Target, shikimate kinase from Acidobacteriota: MRVFLVGFMAAGKSRIGRRLARSLGWTFLDLDTEIAEHEGQPVADLIVERGESYFRERETAALERCAAIDQAVIATGGGVFALERNRRLIAELGTSVWLDPPWEALCRRAQQSHKRRPLFESPDQARALYESRLESYRQAELRIRTRGTERKRDVAAEIVRRLGLVEETPS

Starting minibinder: GAAEDLARVEELVAEAEGVIAEFEAAGKPKLARVLESIVYKHVPDEPLTEEDYLPVIDQLRIEIARFRARLQ

Here is the predicted structure of the unmutated complex.
Amino acid sequence: MRVFLVGFMAAGKSRIGRRLARSLGWTFLDLDTEIAEHEGQPVADLIVERGESYFRERETAALERCAAIDQAVIATGGGVFALERNRRLIAELGTSVWLDPPWEALCRRAQQSHKRRPLFESPDQARALYESRLESYRQAELRIRTRGTERKRDVAAEIVRRLGLVEETPS
Amino acid sequence: GAAEDLARVEELVAEAEGVIAEFEAAGKPKLARVLESIVYKHVPDEPLTEEDYLPVIDQLRIEIARFRARLQ
């Protein structure tokens, strides 16, 4: 069983994903981290040096490598599920779960981080990208709507219930 | 408790910083930057108030061990 977390940047895929994997006793994998480790350099550097098209091919290759890992929660970058070939791969490999907080929560999280997020410095462009991806995200097998203020363990517990999964060693 | 978990995170970050320095000394600065970016991605910007650090501790331990193995 593999669970792929999809959704826009700042949706909480890594934080919720780490919590979900721990509660299941599963492996957590961040796809961008896997790509960086595989390529031997950070994703940002890879994009600068090799271009976005090359990076998108590495995302697809990284999804293919997930076939070798079972019982995993995979957090994907915001553009992964936007590509039809990646949606097909994810459907063959496991279950897609869309983390869907409202736009305002995405903006708030992006502003609260001291990490630079150049896209959010142009709100109109960020909103347009978000809206352009919604039809792709809607194709996920499960949609988890949030207010964006929930505890990550509560969101993870809802995913467990909605997918009919079993937690490892209840608290 | 939470104070002990945060202290554990801080110890793991310090351990990761040591491994980063080893990669730099080995002439592998790109891998040093990969590990640095991983630490940055897992460690929250602000202290957690309503969640524990156990998932963060899990991932830091895994990644540090993985990168140590790459030093041979």
């Amino acid at each position: 069983m593999r669970v792929f977390l999809v959704g826009f940047m700042a949706a909480g895929k890594s934080r919720i994903g780490r919590r979900l994997a721990r509660s299941l006793g599963w492996t957590f994998l961040d796809l961008d981290t896997e790509i960086a480790e595989h390529e031997g350099q950070p994703v940002a550097d890879l994009i600068v040096e090799r271009g976005e098209s090359y990076f998108r091919e590495r995302e697809t290759a990284a999804l293919e490598r997930c076939a070798a890992i079972d019982q995993a929660v995979i957090a994907t970058g915001g553009g992964v599920f936007a590509l039809e070939r990646n949606r097909r791969l994810i459907a063959e490999l496991g279950t897609s779960v869309w983390l869907d907080p409202p736009w305002e929560a995405l903006c708030r999280r992006a502003q609260q981080s001291h990490k630079r997020r150049p896209l959010f410095e142009s709100p109109d462009q960020a909103r347009a990208l978000y809206e352009s991806r919604l039809e792709s995200y809607r194709q996920a097998e499960l949609r988890i709507r949030t207010r964006g203020t929930e505890r990550k363990r509560d969101v993870a517990a809802e995913i467990v219930r909605r997918l009919g999964l079993v937690e490892e060693t209840p608290s | 408790g939470a104070a002990e978990d945060l202290a554990r995170v801080e110890e793991l970050v310090a351990e990761a910083e040591g491994v980063i320095a080893e990669f730099e000394a080995a002439g592998k600065p790109k891998l040093a930057r990969v590990l640095e970016s991983i630490v940055y991605k897992h460690v929250p910007d602000e202290p957690l108030t309503e969640e524990d650090y156990l998932p963060v501790i899990d991932q830091l331990r895994i990644e540090i061990a993985r990168f140590r193995a790459r030093l041979q």

Every structure and effect on binding described here is computed, not measured.

Should I expect L31V+D58E to leave binding intact, or change it? The binder's Leu31 grazes target Gly40, and its Asp58 forms a salt bridge with target Arg22.

Result: The prediction changes, much for the worse. The candidate cannot be placed reliably on the target, so there are no new contacts to explain the drop or single out either mutation.

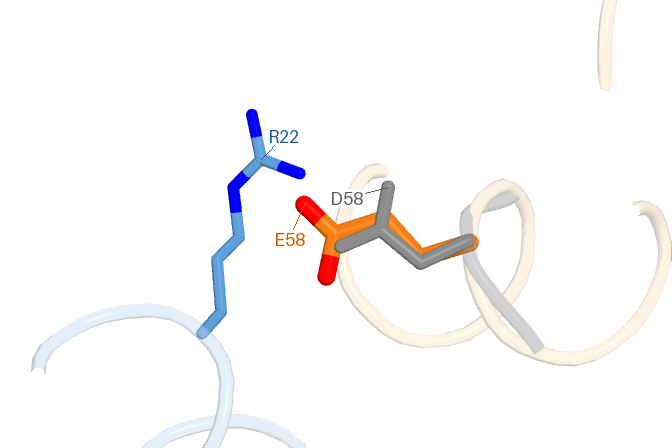
D58E beside target Arg22, overlaid on the earlier design's pose, with the old side chain gray, the new one orange and the target's residues blue. Here and below, any dashes link polar atoms that lie close in one sampled model; the text goes by what most predictions agree on, which may be fewer bonds.

Is V34Y an upgrade? Val34, in the binder's second helix, nestles among target Ala36, Glu37, Gln41 and Pro42.

Result: No, a large predicted downgrade. No trustworthy binding arrangement emerges, perhaps because a tyrosine ring is too bulky for the space valine fills.

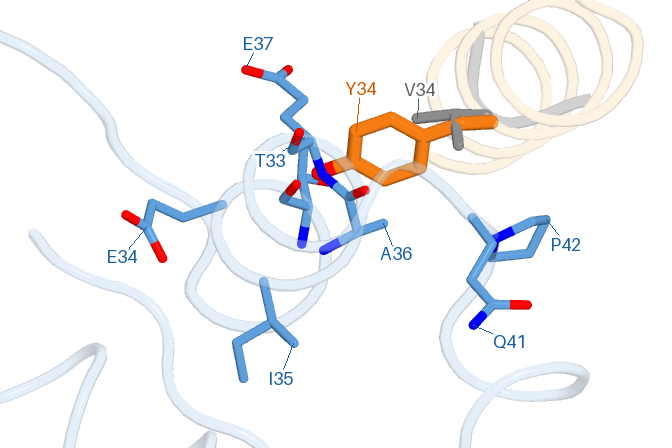
V34Y overlaid on the earlier design's pose, among target Ala36, Glu37, Gln41 and Pro42.

Would E63K make a stronger or a weaker candidate? Glu63, in the binder's third helix, lies close to target Glu37, which is also negative.

Result: Much stronger, by prediction, and E63K is carried forward. Lys63 forms salt bridges with target Glu34 and Glu37, so turning repulsion into attraction probably explains the gain. Elsewhere, binder Glu51 adds contacts along target Arg151 to Arg153, while binder Asp52 loses its bridge to target Arg19.

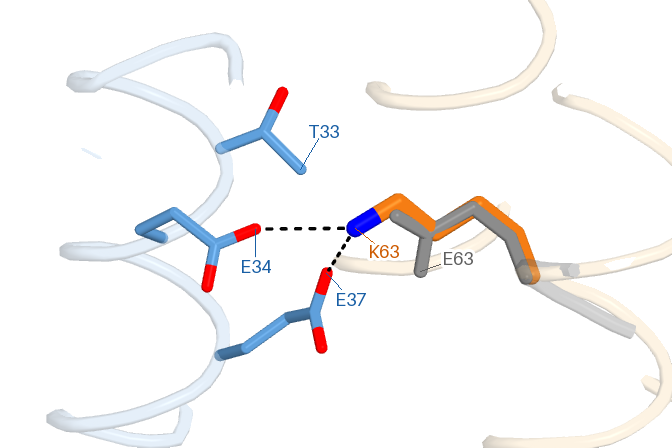
E63K with target Thr33, Glu34 and Glu37.

How does Y40W+L54Y alter the interaction? The binder's Tyr40 rests against target Lys115, and its Leu54 against target Arg22.

Result: The modelled interaction is greatly diminished. Both new rings keep those partners, and Trp40 adds a hydrogen bond from its backbone to target Lys115, but binder Val56 leaves target Arg18. The added bulk may shift how the binder sits.

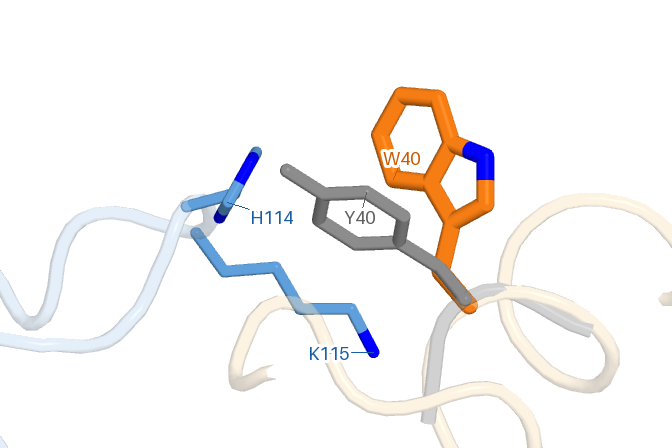
Y40W with target His114 and Lys115.

Is R33Y+R66K predicted to bind better or worse than the best design so far? The binder's Arg33 leans on target Pro42 and pairs with target Asp45, while its Arg66 bridges to target Glu34 and Glu37.

Result: It is predicted to bind far worse. Tyr33 keeps only target Pro42, and Lys66 only target Glu37. Binder Lys30 and Leu31 also part from target Gln41 and Gly40. The lost salt bridges are a likely cause, though each mutation's share is unknown.

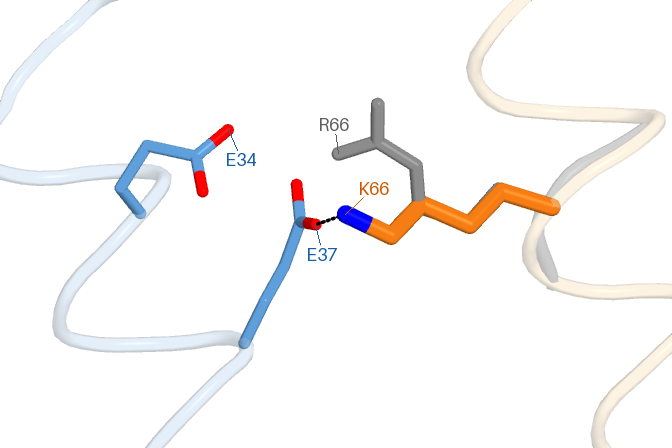
R66K with target Glu34 and Glu37.

Should I expect R33F+P47F+F67Y to change binding? Binder Arg33 meets target Pro42 and Asp45, binder Pro47 brushes target Arg15, and binder Phe67 lies against target Glu37.

Result: Expect a large change for the worse. Phe33 retains target Pro42 but cannot pair with Asp45, Phe47 stays marginal, and Tyr67 adds a hydrogen bond to target Glu37. Binder Lys30 and Leu31 again lose contact, and binder Glu51 loses its bridge to target Lys152. Removing Arg33's charge is again a suspect.

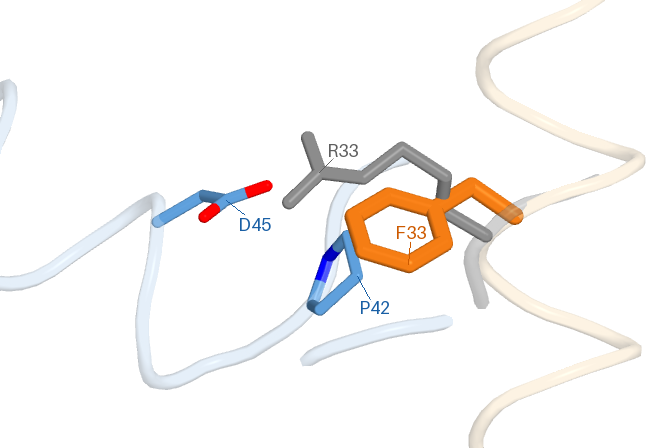
R33F with target Pro42 and Asp45.

Is K63R an upgrade? Binder Lys63 pairs with target Glu34 and Glu37.

Result: No, a predicted downgrade. Arg63 keeps both bridges and also presses against target Glu37, with small contact shifts nearby. The contacts do not explain the loss, but charge alone seems insufficient to make arginine and lysine interchangeable here.

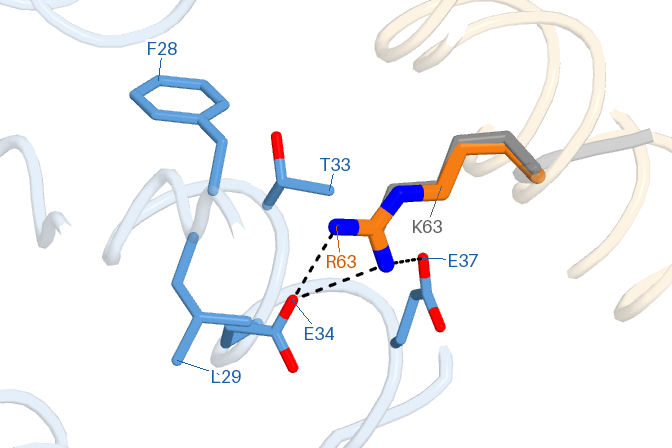
K63R with target Thr33, Glu34 and Glu37.

Would E51Q+F67Y make a stronger or a weaker candidate? Binder Glu51 touches target Arg151 and holds target Lys152 and Arg153 through salt bridges and hydrogen bonds to their backbone. Binder Phe67 rests on target Glu37.

Result: Weaker, as modelled. Gln51 gives up that whole stretch, and its backbone bonds to target Arg19. Tyr67 again hydrogen-bonds to target Glu37, which probably cannot offset the lost anchor.

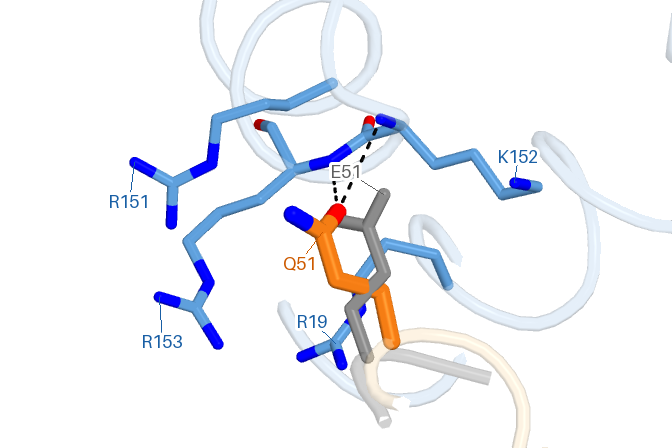
E51Q with target Arg19, Arg151, Lys152 and Arg153.

How does G1S+V9I+E36Q alter the interaction? The binder's Gly1 starts the chain, Val9 sits in its first helix and Glu36 in its second, all without lasting target contact.

Result: The predicted interaction is enhanced, and these mutations join E63K. The new residues make no steady contact either, and binder Lys41 and Asp52 lose bridges to target Asp32 and Arg15, respectively. The contacts leave this gain unexplained.

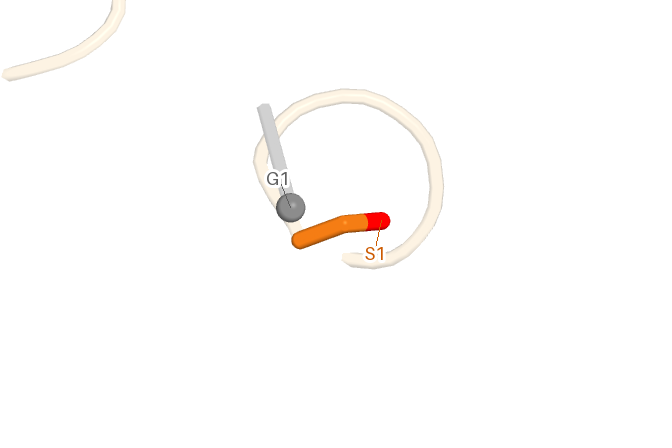
G1S, with no target residue near enough to draw.

Would E51Q+R66K be expected to bind better or worse than the best design so far? The binder's Glu51 bridges to target Lys152 and Arg153, and its Arg66 to target Glu34 and Glu37.

Result: Worse, by prediction. Gln51 keeps the hydrogen bonds to the target's backbone but loses the salt bridges, and Lys66 again misses target Glu34. Reduced charge pairing at either site could account for the decline.

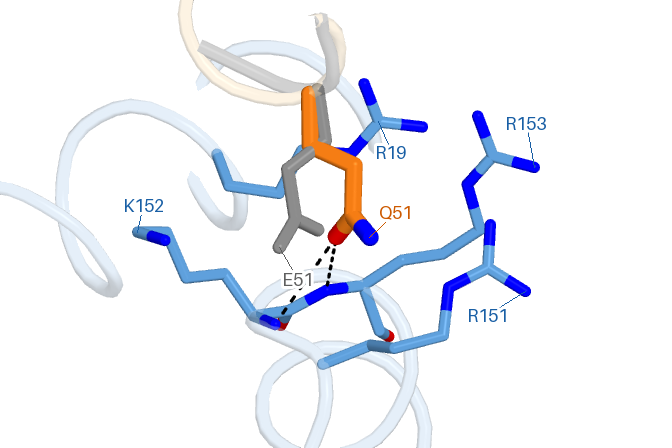
E51Q beside target Arg151, Lys152 and Arg153.

Should I expect V56I to leave binding intact, or change it? Val56, in the binder's third helix, sits against target Arg18.

Result: Expect a change for the worse. Though larger, Ile56 only skims target Arg18. Binder Lys41 regains its bridge to target Asp32, and binder Glu46 and Pro47 engage target Arg15, so the extra carbon may nudge the binder into a less favorable position.

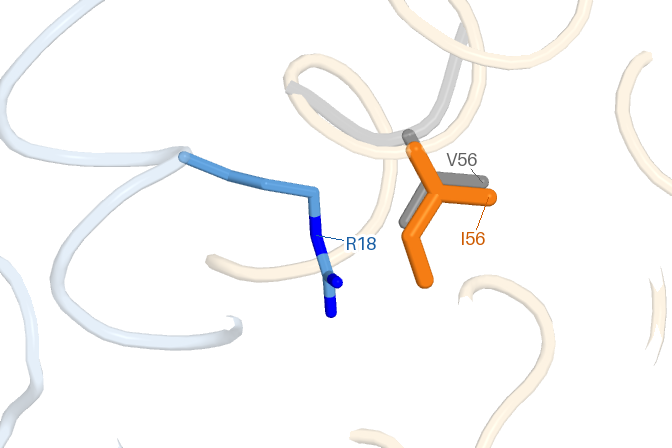
V56I with target Arg18.

Is R33E+E46R+R70M an upgrade? Binder Arg33 pairs with target Asp45; Glu46, in a binder loop, lightly brushes target Arg15, Gln112 and Ser113; and binder Arg70 hydrogen-bonds to the backbone of target Glu37.

Result: No, a computed downgrade. Glu33 faces a like charge in target Asp45, as does Arg46 in target Arg15, and Met70 has no lasting contact. Binder Lys63 and Arg66 also lose their bridges to target Glu34. Poorer charge matching is the likely cause.

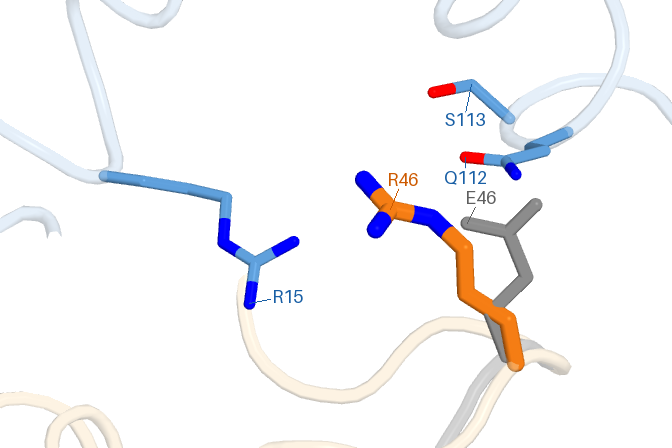
E46R with target Arg15, Gln112 and Ser113.

Would P44M make a stronger or a weaker candidate? Pro44, in the same binder loop, makes glancing contact with target Arg15.

Result: Neither; it is predicted to be about equivalent and is not kept. Met44 just reaches target His114, while binder Asp45 trades close contact with that histidine for hydrogen bonds to it and to target Ser113. Position 44 seems peripheral.

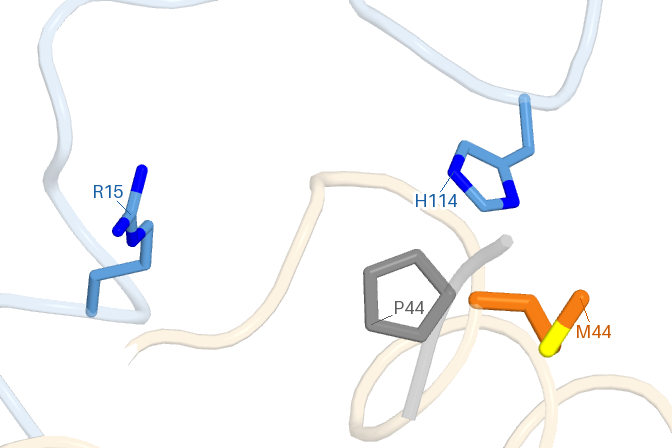
P44M with target Arg15 and His114.

How does I38L alter the interaction? Ile38, in the binder's second helix, fits against target Thr33 and Glu37.

Result: The computed interaction is sharply diminished. Leu38 keeps target Thr33 but loses Glu37, and binder Val56 leaves target Arg18. Leucine and isoleucine are the same size, so where the side chain branches probably matters.

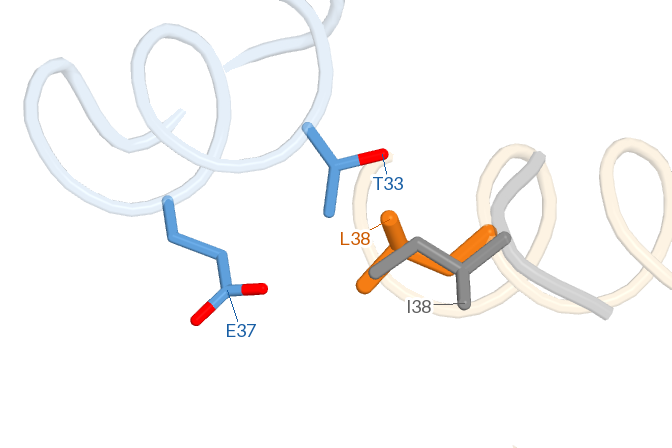
I38L with target Thr33 and Glu37.

Is S37N+R61E predicted to bind better or worse than the best design so far? Neither Ser37, in the binder's second helix, nor Arg61, in its third, steadily touches the target.

Result: It is predicted to bind better, and both mutations are kept. Asn37 grazes target Pro42, and Glu61 makes no lasting contact. Binder Lys30 gains a hydrogen bond to target Gln41, and binder Lys63 settles against target Glu37. The benefit may be indirect and cannot be assigned to either mutation.

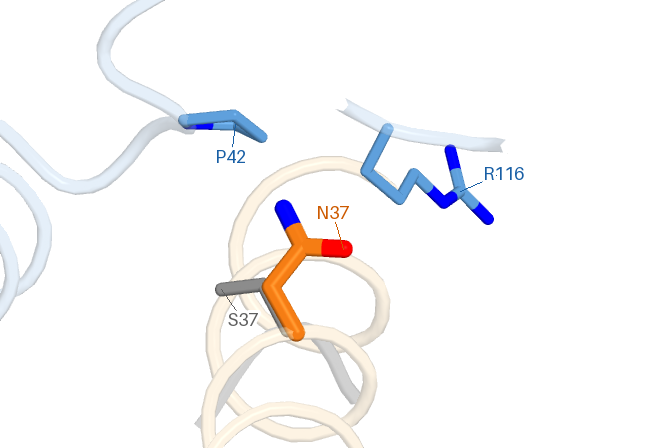
S37N with target Pro42 and Arg116.

Should I expect I38Q+L54P to leave binding intact, or change it? Binder Ile38 contacts target Thr33 and Glu37, and Leu54, in the binder's third helix, lies along target Arg22.

Result: Expect a large change for the worse. Both positions keep their partners, and Gln38 adds a hydrogen bond to target Glu37. However, binder Asp52 and Val56 lose their hold on target Arg18, and binder Lys63 its bridge to target Glu34. Proline may distort the helix, or polar glutamine may suit the site poorly.

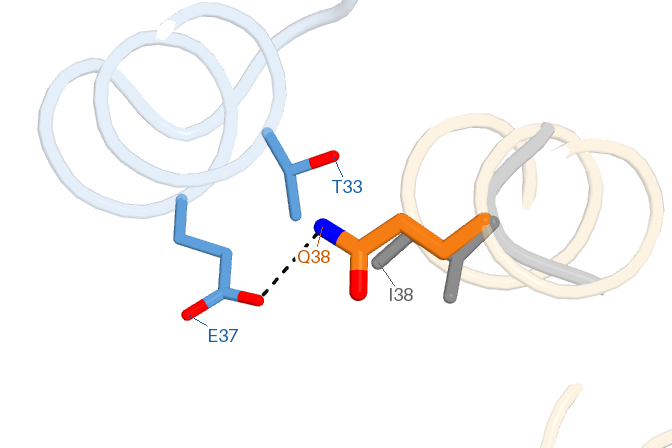
I38Q with target Thr33 and Glu37.

The best design overall carries G1S+V9I+E36Q+S37N+R61E+E63K and is predicted to bind far better than the start, with a confidently modelled interface: SAAEDLARIEELVAEAEGVIAEFEAAGKPKLARVLQNIVYKHVPDEPLTEEDYLPVIDQLEIKIARFRARLQ

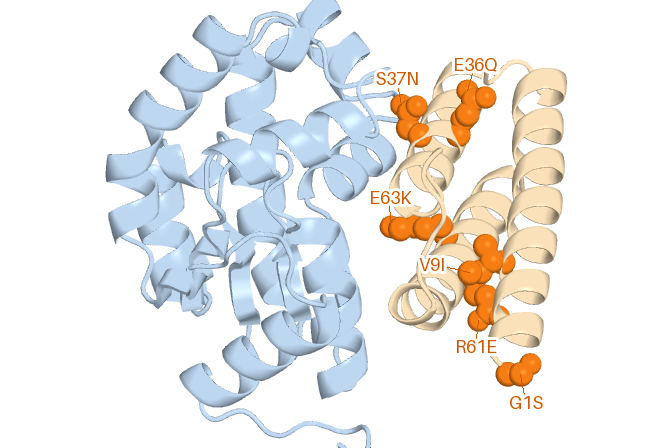
The final complex, with the target pale blue, the binder pale orange and side chains that differ from the start as orange spheres.

What does this target want from a binder? The predictions favor matching its charged patches. Target Glu34 and Glu37 call for positive partners: lysine at binder position 63, the clearest single gain, and probably arginine at 66. Binder Arg33 likewise suits target Asp45. The target's basic side favors acids, with binder Glu51 at target Lys152 and Arg153, binder Asp52 at target Arg18 and Lys152, and binder Asp58 at target Arg22.

Among these charges, the predictions favor compact, branched nonpolar side chains: binder Val34, Ile38 and Val56, each supported by a single mutation, and less certainly Leu54. They argue against a bulky ring at 34, like charges facing each other, and probably proline at 54. Even conservative swaps at 38, 56 and 63 lower predicted binding, whereas some changes outside the main contacts raise it, for reasons that remain unclear.